Designing a small binder for a PTS EIIB domain

Exposed leucines invite a binder to cover them with hydrocarbon. At this site, however, they share the surface with threonines, serine, glutamine and lysine, whose polar groups give up water when covered. The chemical problem is to bury the greasy parts while leaving the polar ones with suitable partners.

The target is a PTS EIIB type-3 domain-containing protein from an Erysipelotrichaceae bacterium, possibly just one domain of it: MKKIGLFCVGGLTTTLLVNKMKKIANEQGYPLDISAYPTIEMDVKGKNCDLIILGPQAASSLKDVERKYPNKKVMVCDMLAFSQIDAKKILEAAKALLES

The starting design is a helical minibinder of 84 residues: SEKDKLKDEIEKIIKESAKKLAKETGGLIPEADIEQMGYLLMAGILELVEKGELSLKEAKEKFIKTHDKRLKEAEELAKELKSQ

Structure prediction before any mutation:
């Protein structure tokens, strides 16, 4: 089972997004371990991720995260999709990167 | 400006809905979290206006529709938390 870490500000948007992503993944028969973390936990929690998703508020950290984890897949969450909690769009982008 | 008037109207909706839902859920969904969700949505919709993808009228309508859906989802989360 692949591990996705979403690193962003906490709160309601993130909680609803993760819950919807898990539900869609299960319905598709593509189970994923999806968790959200504060961005300050990157050094500890990022180690166990197969894919790191940066929330749009953490987009400026992309180069630092890629430098820290040069062999991991890293993406920035699309701002519009995040703001609208478009879990399907985000999940499909994540799956594409995991399978690349 | 018309954009500033839209922002003010949306901010009122965010603040009023956050107080109402936080009170109705007994604080299980914190007021600050609901506000943050609303402001994030506003920022995304205003970006579409700046790109010319939405008019100001369309932006207001899209905000209200999407925000109301998110508030209902948050209310359902609170019910699930109470039932556990």
């Amino acid at each position: 089972m692949k591990k996705i870490g979403l690193f962003c500000v906490g709160g309601l948007t993130t909680t609803l997004l993760v819950n919807k992503m898990k539900k869609i993944a299960n319905e598709q028969g593509y189970p994923l371990d999806i968790s959200a973390y504060p961005t300050i936990e990157m050094d500890v929690k990022g180690k166990n991720c197969d894919l790191i998703i940066l929330g749009p508020q953490a987009a400026s950290s992309l180069k630092d995260v890629e430098r820290k984890y040069p062999n991991k897949k890293v993406m920035v969450c699309d701002m519009l999709a995040f703001s609208q909690i478009d879990a399907k769009k985000i999940l499909e982008a994540a799956k594409a990167l995991l399978e690349s | 400006s018309e954009k500033d008037k839209l922002k003010d109207e949306i901010e009122k909706i965010i603040k009023e809905s956050a107080k109402k839902l936080a009170k109705e859920t007994g604080g299980l969904i914190p007021e600050a979290d609901i506000e943050q969700m609303g402001y994030l949505l506003m920022a995304g919709i205003l970006e579409l206006v700046e790109k010319g993808e939405l008019s100001l009228k369309e932006a207001k309508e899209k905000f209200i529709k999407t925000h109301d859906k998110r508030l209902k989802e948050a209310e359902e989360l609170a019910k699930e938390l109470k039932s556990q």

Every structure and every effect on binding here is a computed estimate, and nothing has been measured.

The site has two main stretches. One runs along a target helix through L12, T13, L16 and K20, and the other includes target M79, L80, F82, S83, Q84 and I85. The binder faces both with its second and third helices. Each variant is built from and compared with the reference, meaning the best design so far, which at first is the starting design.

Q: Is predicted binding to the target preserved in the K7R/R70N variant?

A: Preserved and improved. Binder R70, on helix 3, lies against target I85 and hydrogen-bonds to the backbone of target Q84, but also brings its positive charge near target K20. Neutral N70 gives up the hydrogen bond and keeps the I85 contact. Relief of repulsion may help, although binder K69 now approaches K20 instead. Position 7, on helix 1, has no lasting target contact as either residue. The replacements come together, so neither gets sole credit, and both enter the reference.

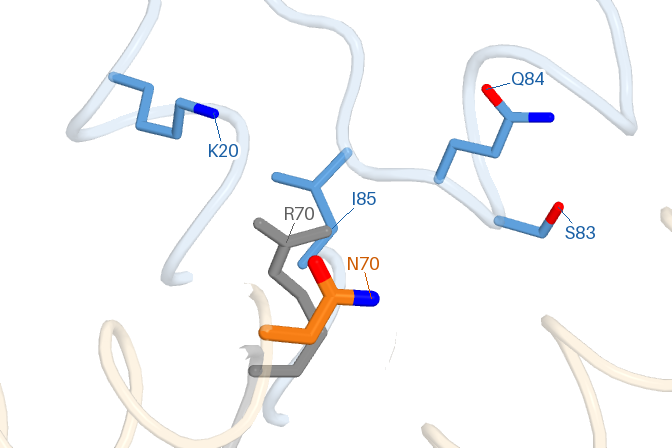
R70N near target K20, S83, Q84 and I85, with the old side chain gray, the new one orange and target residues blue, as in all the close-ups. The close-ups each come from a single predicted structure, whose polar contacts are dashed; the discussion ignores those that don't recur across predictions.

Q: Could you say whether, after L41V/N70Y, the binder is expected to attach better than before?

A: No, it is expected to attach far less well. In the reference, binder L41 on helix 2 rests against target S83 and Q84, and N70 against target I85. The variant has no reliable placement on the target, so its contacts cannot be read. Valine's shorter reach or tyrosine's bulk could be responsible, and the pair is dropped.

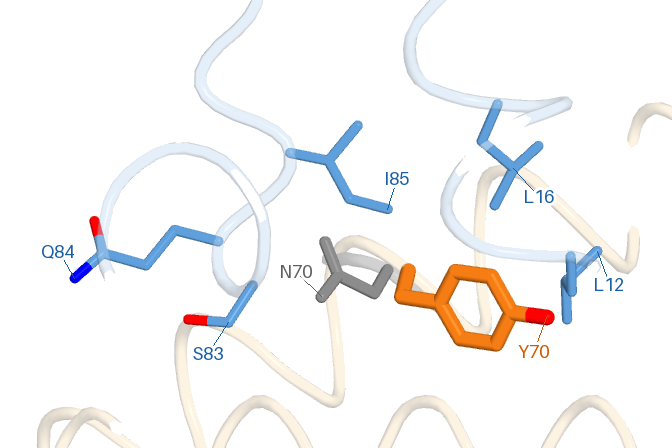
N70Y, overlaid on the reference's pose, with target L12, L16, S83, Q84 and I85.

Q: Is the I34V variant predicted to bind the target more tightly than the reference?

A: No, predicted binding is essentially unchanged. Binder I34, on helix 2, only grazes target L12, and valine does the same with one carbon fewer. That carbon seems to contribute little, and the reference keeps I34.

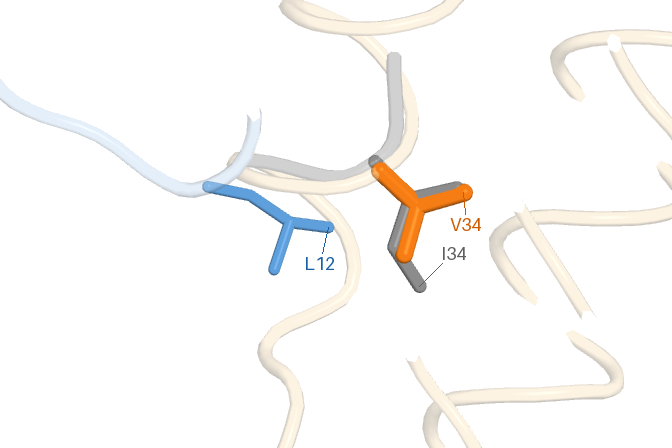
I34V beside target L12.

Q: Does D33Y hurt the binder's predicted binding?

A: Yes, badly. Binder D33, on helix 2, makes only glancing contact with target L12, yet with tyrosine there the complex cannot be modelled with confidence. Such a light contact does not explain the loss. The ring may need too much room, or aspartate may help to stabilize the early part of the helix. D33 stays.

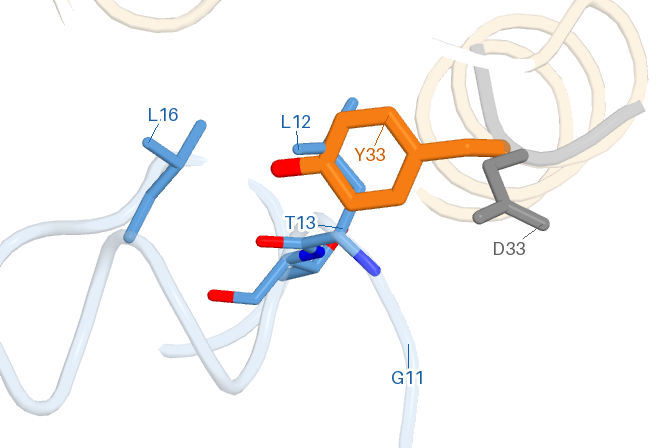
D33Y, overlaid on the reference's pose, with target G11, L12, T13 and L16.

Q: Is modelled binding preserved in the M37L variant?

A: No, it is reduced. Binder M37, on helix 2, lies against target L12. Leucine keeps that contact and adds target T13, but binder A74 loses its own contact with L12. A plausible reading is that slender, flexible methionine fits around L12 in a way that a branched side chain cannot. The reference keeps M37.

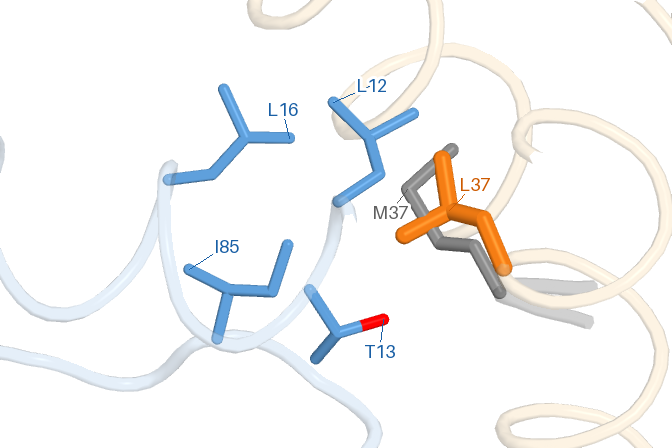
M37L among target L12, T13, L16 and I85.

Q: After A74I, is the binder expected to attach better than before?

A: No, the prediction is far worse. Both alanine and isoleucine at this helix 3 position touch target L12, so the contacts alone do not explain it. Alanine's methyl group probably lets the helix lie close to the target, where isoleucine would crowd it. A74 is retained.

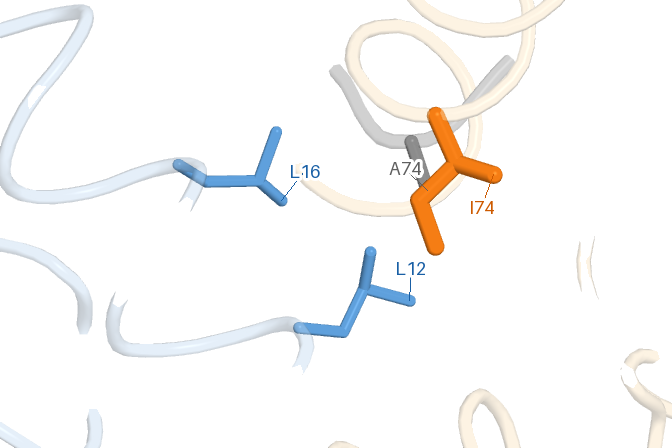
A74I beside target L12 and L16.

Q: Does the M37H/E73K variant bind more tightly than the reference in the prediction?

A: No, predicted binding is much weaker. Binder H37 still meets target L12, and also reaches target I85 and hydrogen-bonds to target T13. On helix 3, binder E73 lies against target L16 and K20 and forms a salt bridge with the latter. K73 loses all this and sits near the like charge of target K23. Either the rigid, polar ring at 37 or the charge reversal could be costly, and neither is kept.

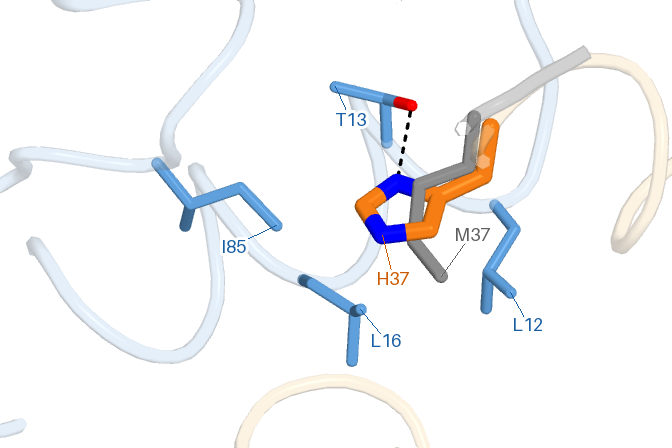
M37H among target L12, T13, L16 and I85.

Q: Does E73V hurt computed binding?

A: No, it is essentially unchanged. Valine keeps the contact with target L16 but cannot form the salt bridge to target K20. Elsewhere, binder K62 gains contact with target L80 and a hydrogen bond to target Q84, while binder A74 loses target L12. The salt bridge looks dispensable, though these shifts may mask a cost. With no clear gain, E73 stays.

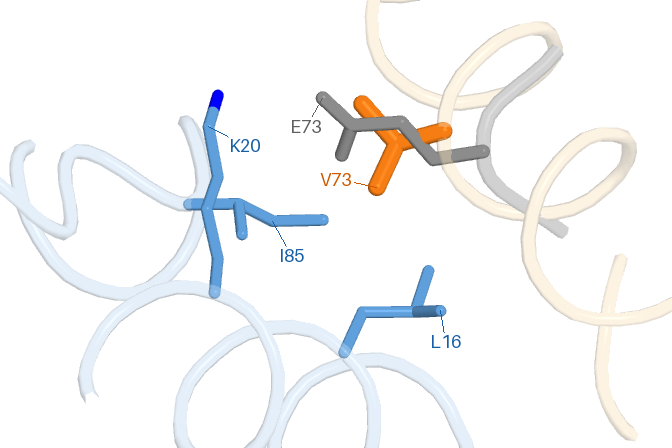
E73V near target L16, K20 and I85.

Q: Is predicted binding preserved in the L40E variant?

A: Yes, and it improves. Binder L40, on helix 2, rests against target T13, F82 and S83. Glutamate keeps the F82 contact, gives up S83 and hydrogen-bonds to T13. It probably suits this mixed patch because its methylene groups can lie against the aromatic ring while its carboxylate gives the threonine a polar partner. Binder K62 also gains a hydrogen bond to target Q84, as binder L41 loses touch with that residue. L40E joins K7R/R70N in the reference.

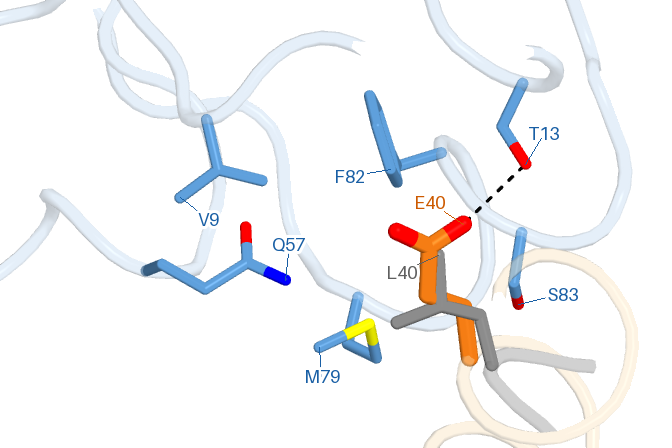
L40E with target V9, T13, Q57, M79, F82 and S83.

Q: Could you say whether M37F is expected to make the binder attach better?

A: No, it is expected to attach far less well. Where binder M37 meets target L12, phenylalanine also reaches target T13, L16 and I85. Touching more residues does not guarantee a better fit. Like leucine and histidine, phenylalanine is broader and less pliable than methionine, which suggests that this space needs a narrow chain. M37 remains.

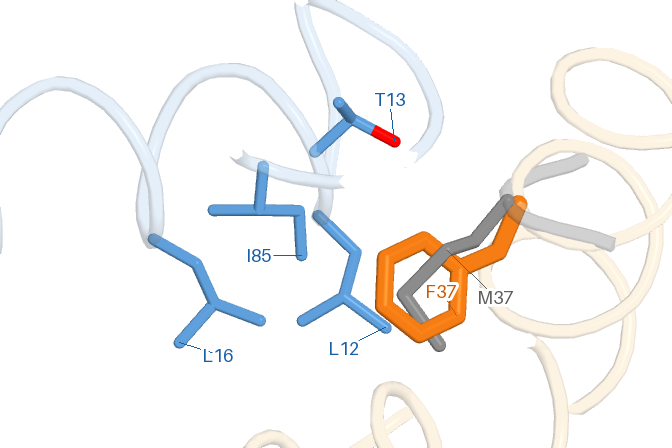
M37F among target L12, T13, L16 and I85.

Q: Is the L48Y/E73K variant predicted to bind more tightly than the reference?

A: No, predicted binding is about the same. On binder helix 2, Y48 keeps leucine's contact with target L80 and adds a hydrogen bond to target D78, though binder E47 now lies near that same acid. Binder K73 still touches target L16 but trades the salt bridge for a like charge near target K20. Meanwhile binder K69 leaves K20 and loses a hydrogen bond to the backbone of target Q84. Gains and losses may cancel, and the pair is not adopted. Since K73 is tolerated here, H37 becomes the likelier culprit in M37H/E73K.

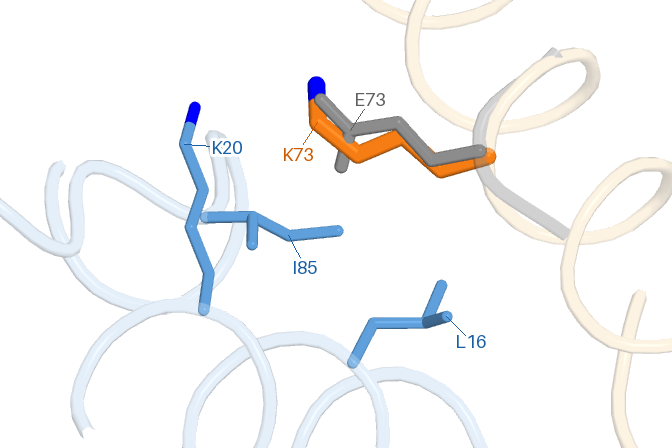
E73K near target L16, K20 and I85.

Q: Does L77Y hurt the binder's modelled binding?

A: No, it is essentially unchanged. Binder L77, on helix 3, covers target L16. Tyrosine does so too and extends to target T15, while binder E40 gains a hydrogen bond to target Q57. There appears to be room for a ring here but no clear reward, so L77 stays.

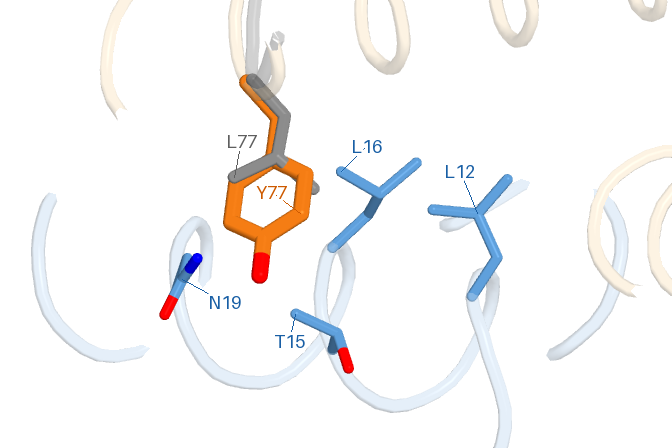
L77Y with target L12, T15, L16 and N19.

Q: Is predicted binding preserved in the E73R/L77V variant?

A: No, it is greatly reduced. Binder R73 leaves target L16 and K20 to lie against target I85 and hydrogen-bond to the backbone of target Q84 and I85. Binder K69 loses its bond to the Q84 backbone, and binder E80 gains a salt bridge with target K23. Binder V77 still touches L16, but with a shorter side chain. Together the replacements may leave L16 poorly covered, and both are discarded.

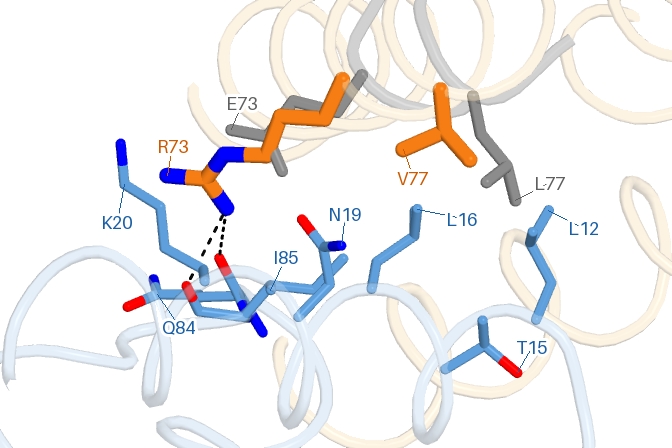
E73R/L77V with target L12, T15, L16, N19, K20, Q84 and I85.

Q: After I45V/E47L, is the binder expected to attach better than before?

A: No, it is expected to attach less well. Both positions are on helix 2, at the fringe of the interface. Binder I45 brushes target L80, a contact that valine does not maintain, while position 47 only skims target M79 as either residue. Binder K62 loses its hydrogen bond to target Q84, and binder E80 pairs with target K23. These changes do not single out a cause, and the reference stands.

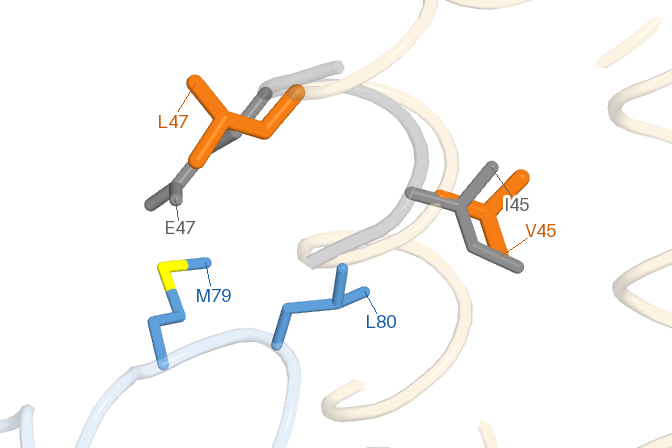
I45V/E47L beside target M79 and L80.

Q: Is the variant with E73R alone predicted to bind more tightly than the reference?

A: No, predicted binding is essentially unchanged. Arginine gives up the salt bridge to target K20, but touches target L16 and I85 and takes over the hydrogen bond to the target Q84 backbone from binder K69. Its tolerance here points to L77V as the damaging part of E73R/L77V, at least in that combination. Leucine and tyrosine at 77 presumably have a reach that valine lacks. E73 stays.

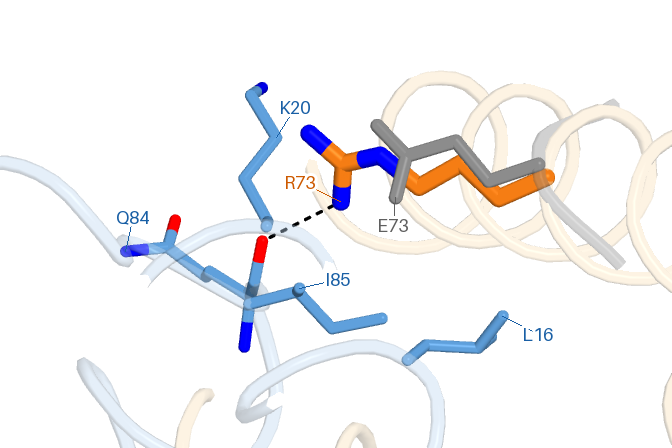
E73R with target L16, K20, Q84 and I85.

Q: Does N70D hurt predicted binding?

A: Yes, severely. In the current reference, binder N70 touches target I85 and hydrogen-bonds to the backbone of target S83. Aspartate keeps the I85 contact but loses the bond, as expected if asparagine's amide donates to a backbone carbonyl, which a carboxylate cannot do. Binder K62 and T66 also lose hold of target Q84, and binder L41 shifts from S83 to Q84. The shape is nearly identical, so the chemistry is the likely problem, and N70 is kept.

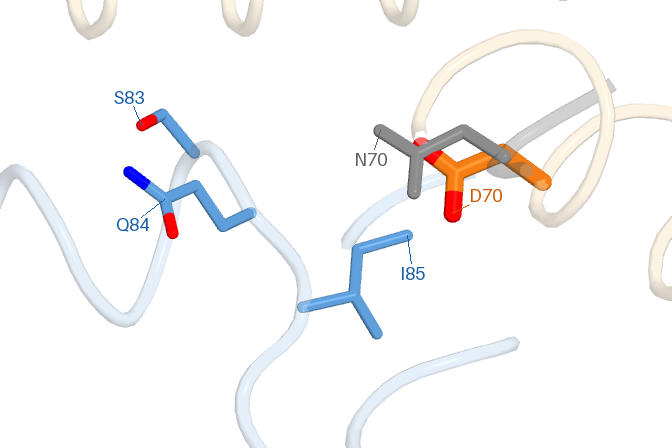
N70D beside target S83, Q84 and I85.

Q: Is computed binding preserved in the G44Y/K62S variant?

A: No, it falls sharply. Binder G44, on helix 2, lightly touches target M79, L80 and S83. Tyrosine settles against L80, and binder L48 loses its contact there. On helix 3, serine does not keep the hydrogen bond from binder K62 to target Q84. Crowding at 44 and lost reach at 62 are both plausible, but this variant cannot separate them, and neither replacement is kept.

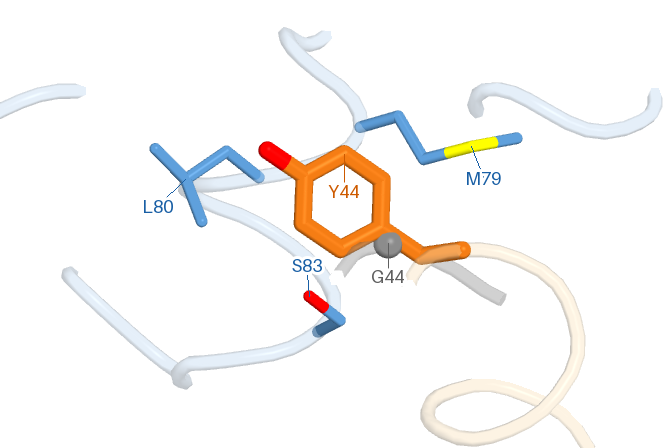
G44Y with target M79, L80 and S83.

Q: Could you say whether E47L on its own is expected to make the binder attach better?

A: No, it is expected to attach less well. Leucine, like glutamate, only skims target M79, so it appears to bury little in return for the lost charge. Binder K62 again loses its hydrogen bond to target Q84, though the contacts do not show why. E47L is enough to give a setback like that of I45V/E47L, and E47 stays.

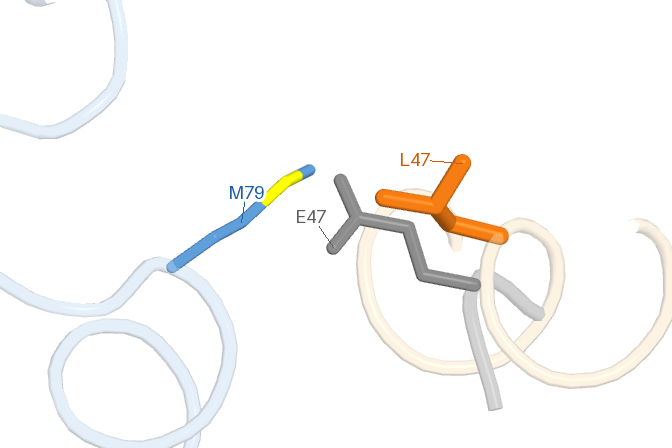
E47L beside target M79.

Q: Is the E73D/A74S variant predicted to bind more tightly than the reference?

A: No, predicted binding is much weaker. Binder D73 keeps the contact with target L16 and the salt bridge to target K20, but S74 only grazes target L12 and L16, where alanine sits firmly against L12. Binder K62, K69 and N70 all lose their hydrogen bonds to the target's S83 and Q84 region. Since position 73 accepts several other residues, suspicion falls on a hydroxyl placed beside leucines, although aspartate is not tested alone. The pair is dropped.

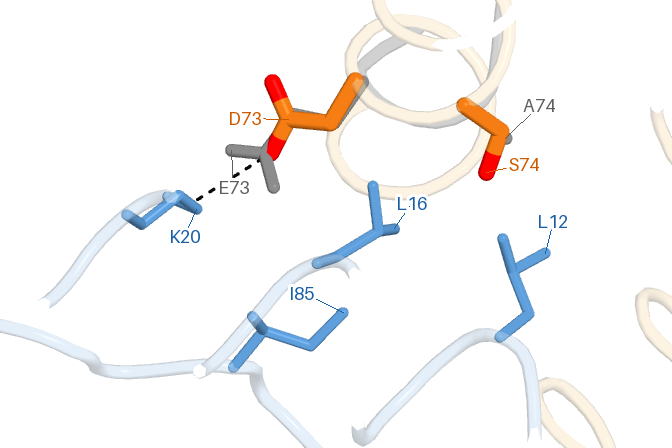
E73D/A74S with target L12, L16, K20 and I85.

The best design overall is therefore K7R/L40E/R70N, which has a confidently modelled interface and is predicted to bind far better than the starting design.

Its sequence is: SEKDKLRDEIEKIIKESAKKLAKETGGLIPEADIEQMGYELMAGILELVEKGELSLKEAKEKFIKTHDKNLKEAEELAKELKSQ

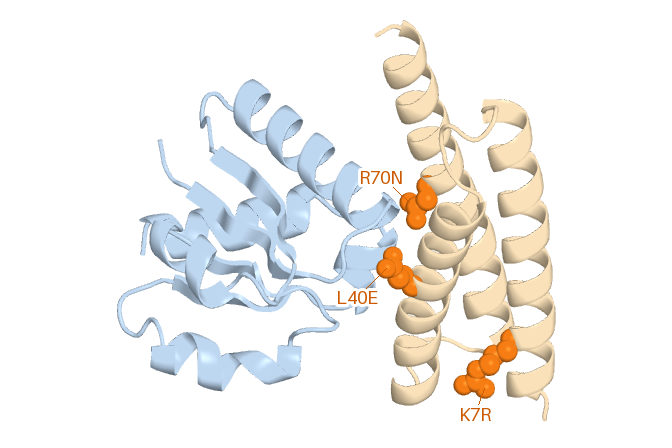
The whole final complex, with the target pale blue, the binder pale orange and the side chains that differ from the start shown as orange spheres.

The predictions favor a close nonpolar fit around target L12, supplied by binder I29, a flexible methionine at 37 and a small alanine at 74. Target L16 appears to need a side chain with at least leucine's reach at binder 77, while binder L48 covers target L80. Position 73 is permissive, and its salt bridge to target K20 seems optional.

At the polar parts of the site, the predictions favor matched hydrogen bonds. Glutamate at binder 40 pairs with target T13 while lying against F82. Neutral asparagine at binder 70 bonds to the target S83 backbone beside I85, with binder L41 against S83 and binder K62, T66 and K69 engaging target Q84.

They argue against branched or ring-shaped residues at binder 37, bulk at 74, tyrosine at 33, aspartate at 70 and leucine at 47, and they suggest caution with valine at 77. In these models, a side chain that suits the shape and polarity of its patch does more for binding than one that simply touches more of the target.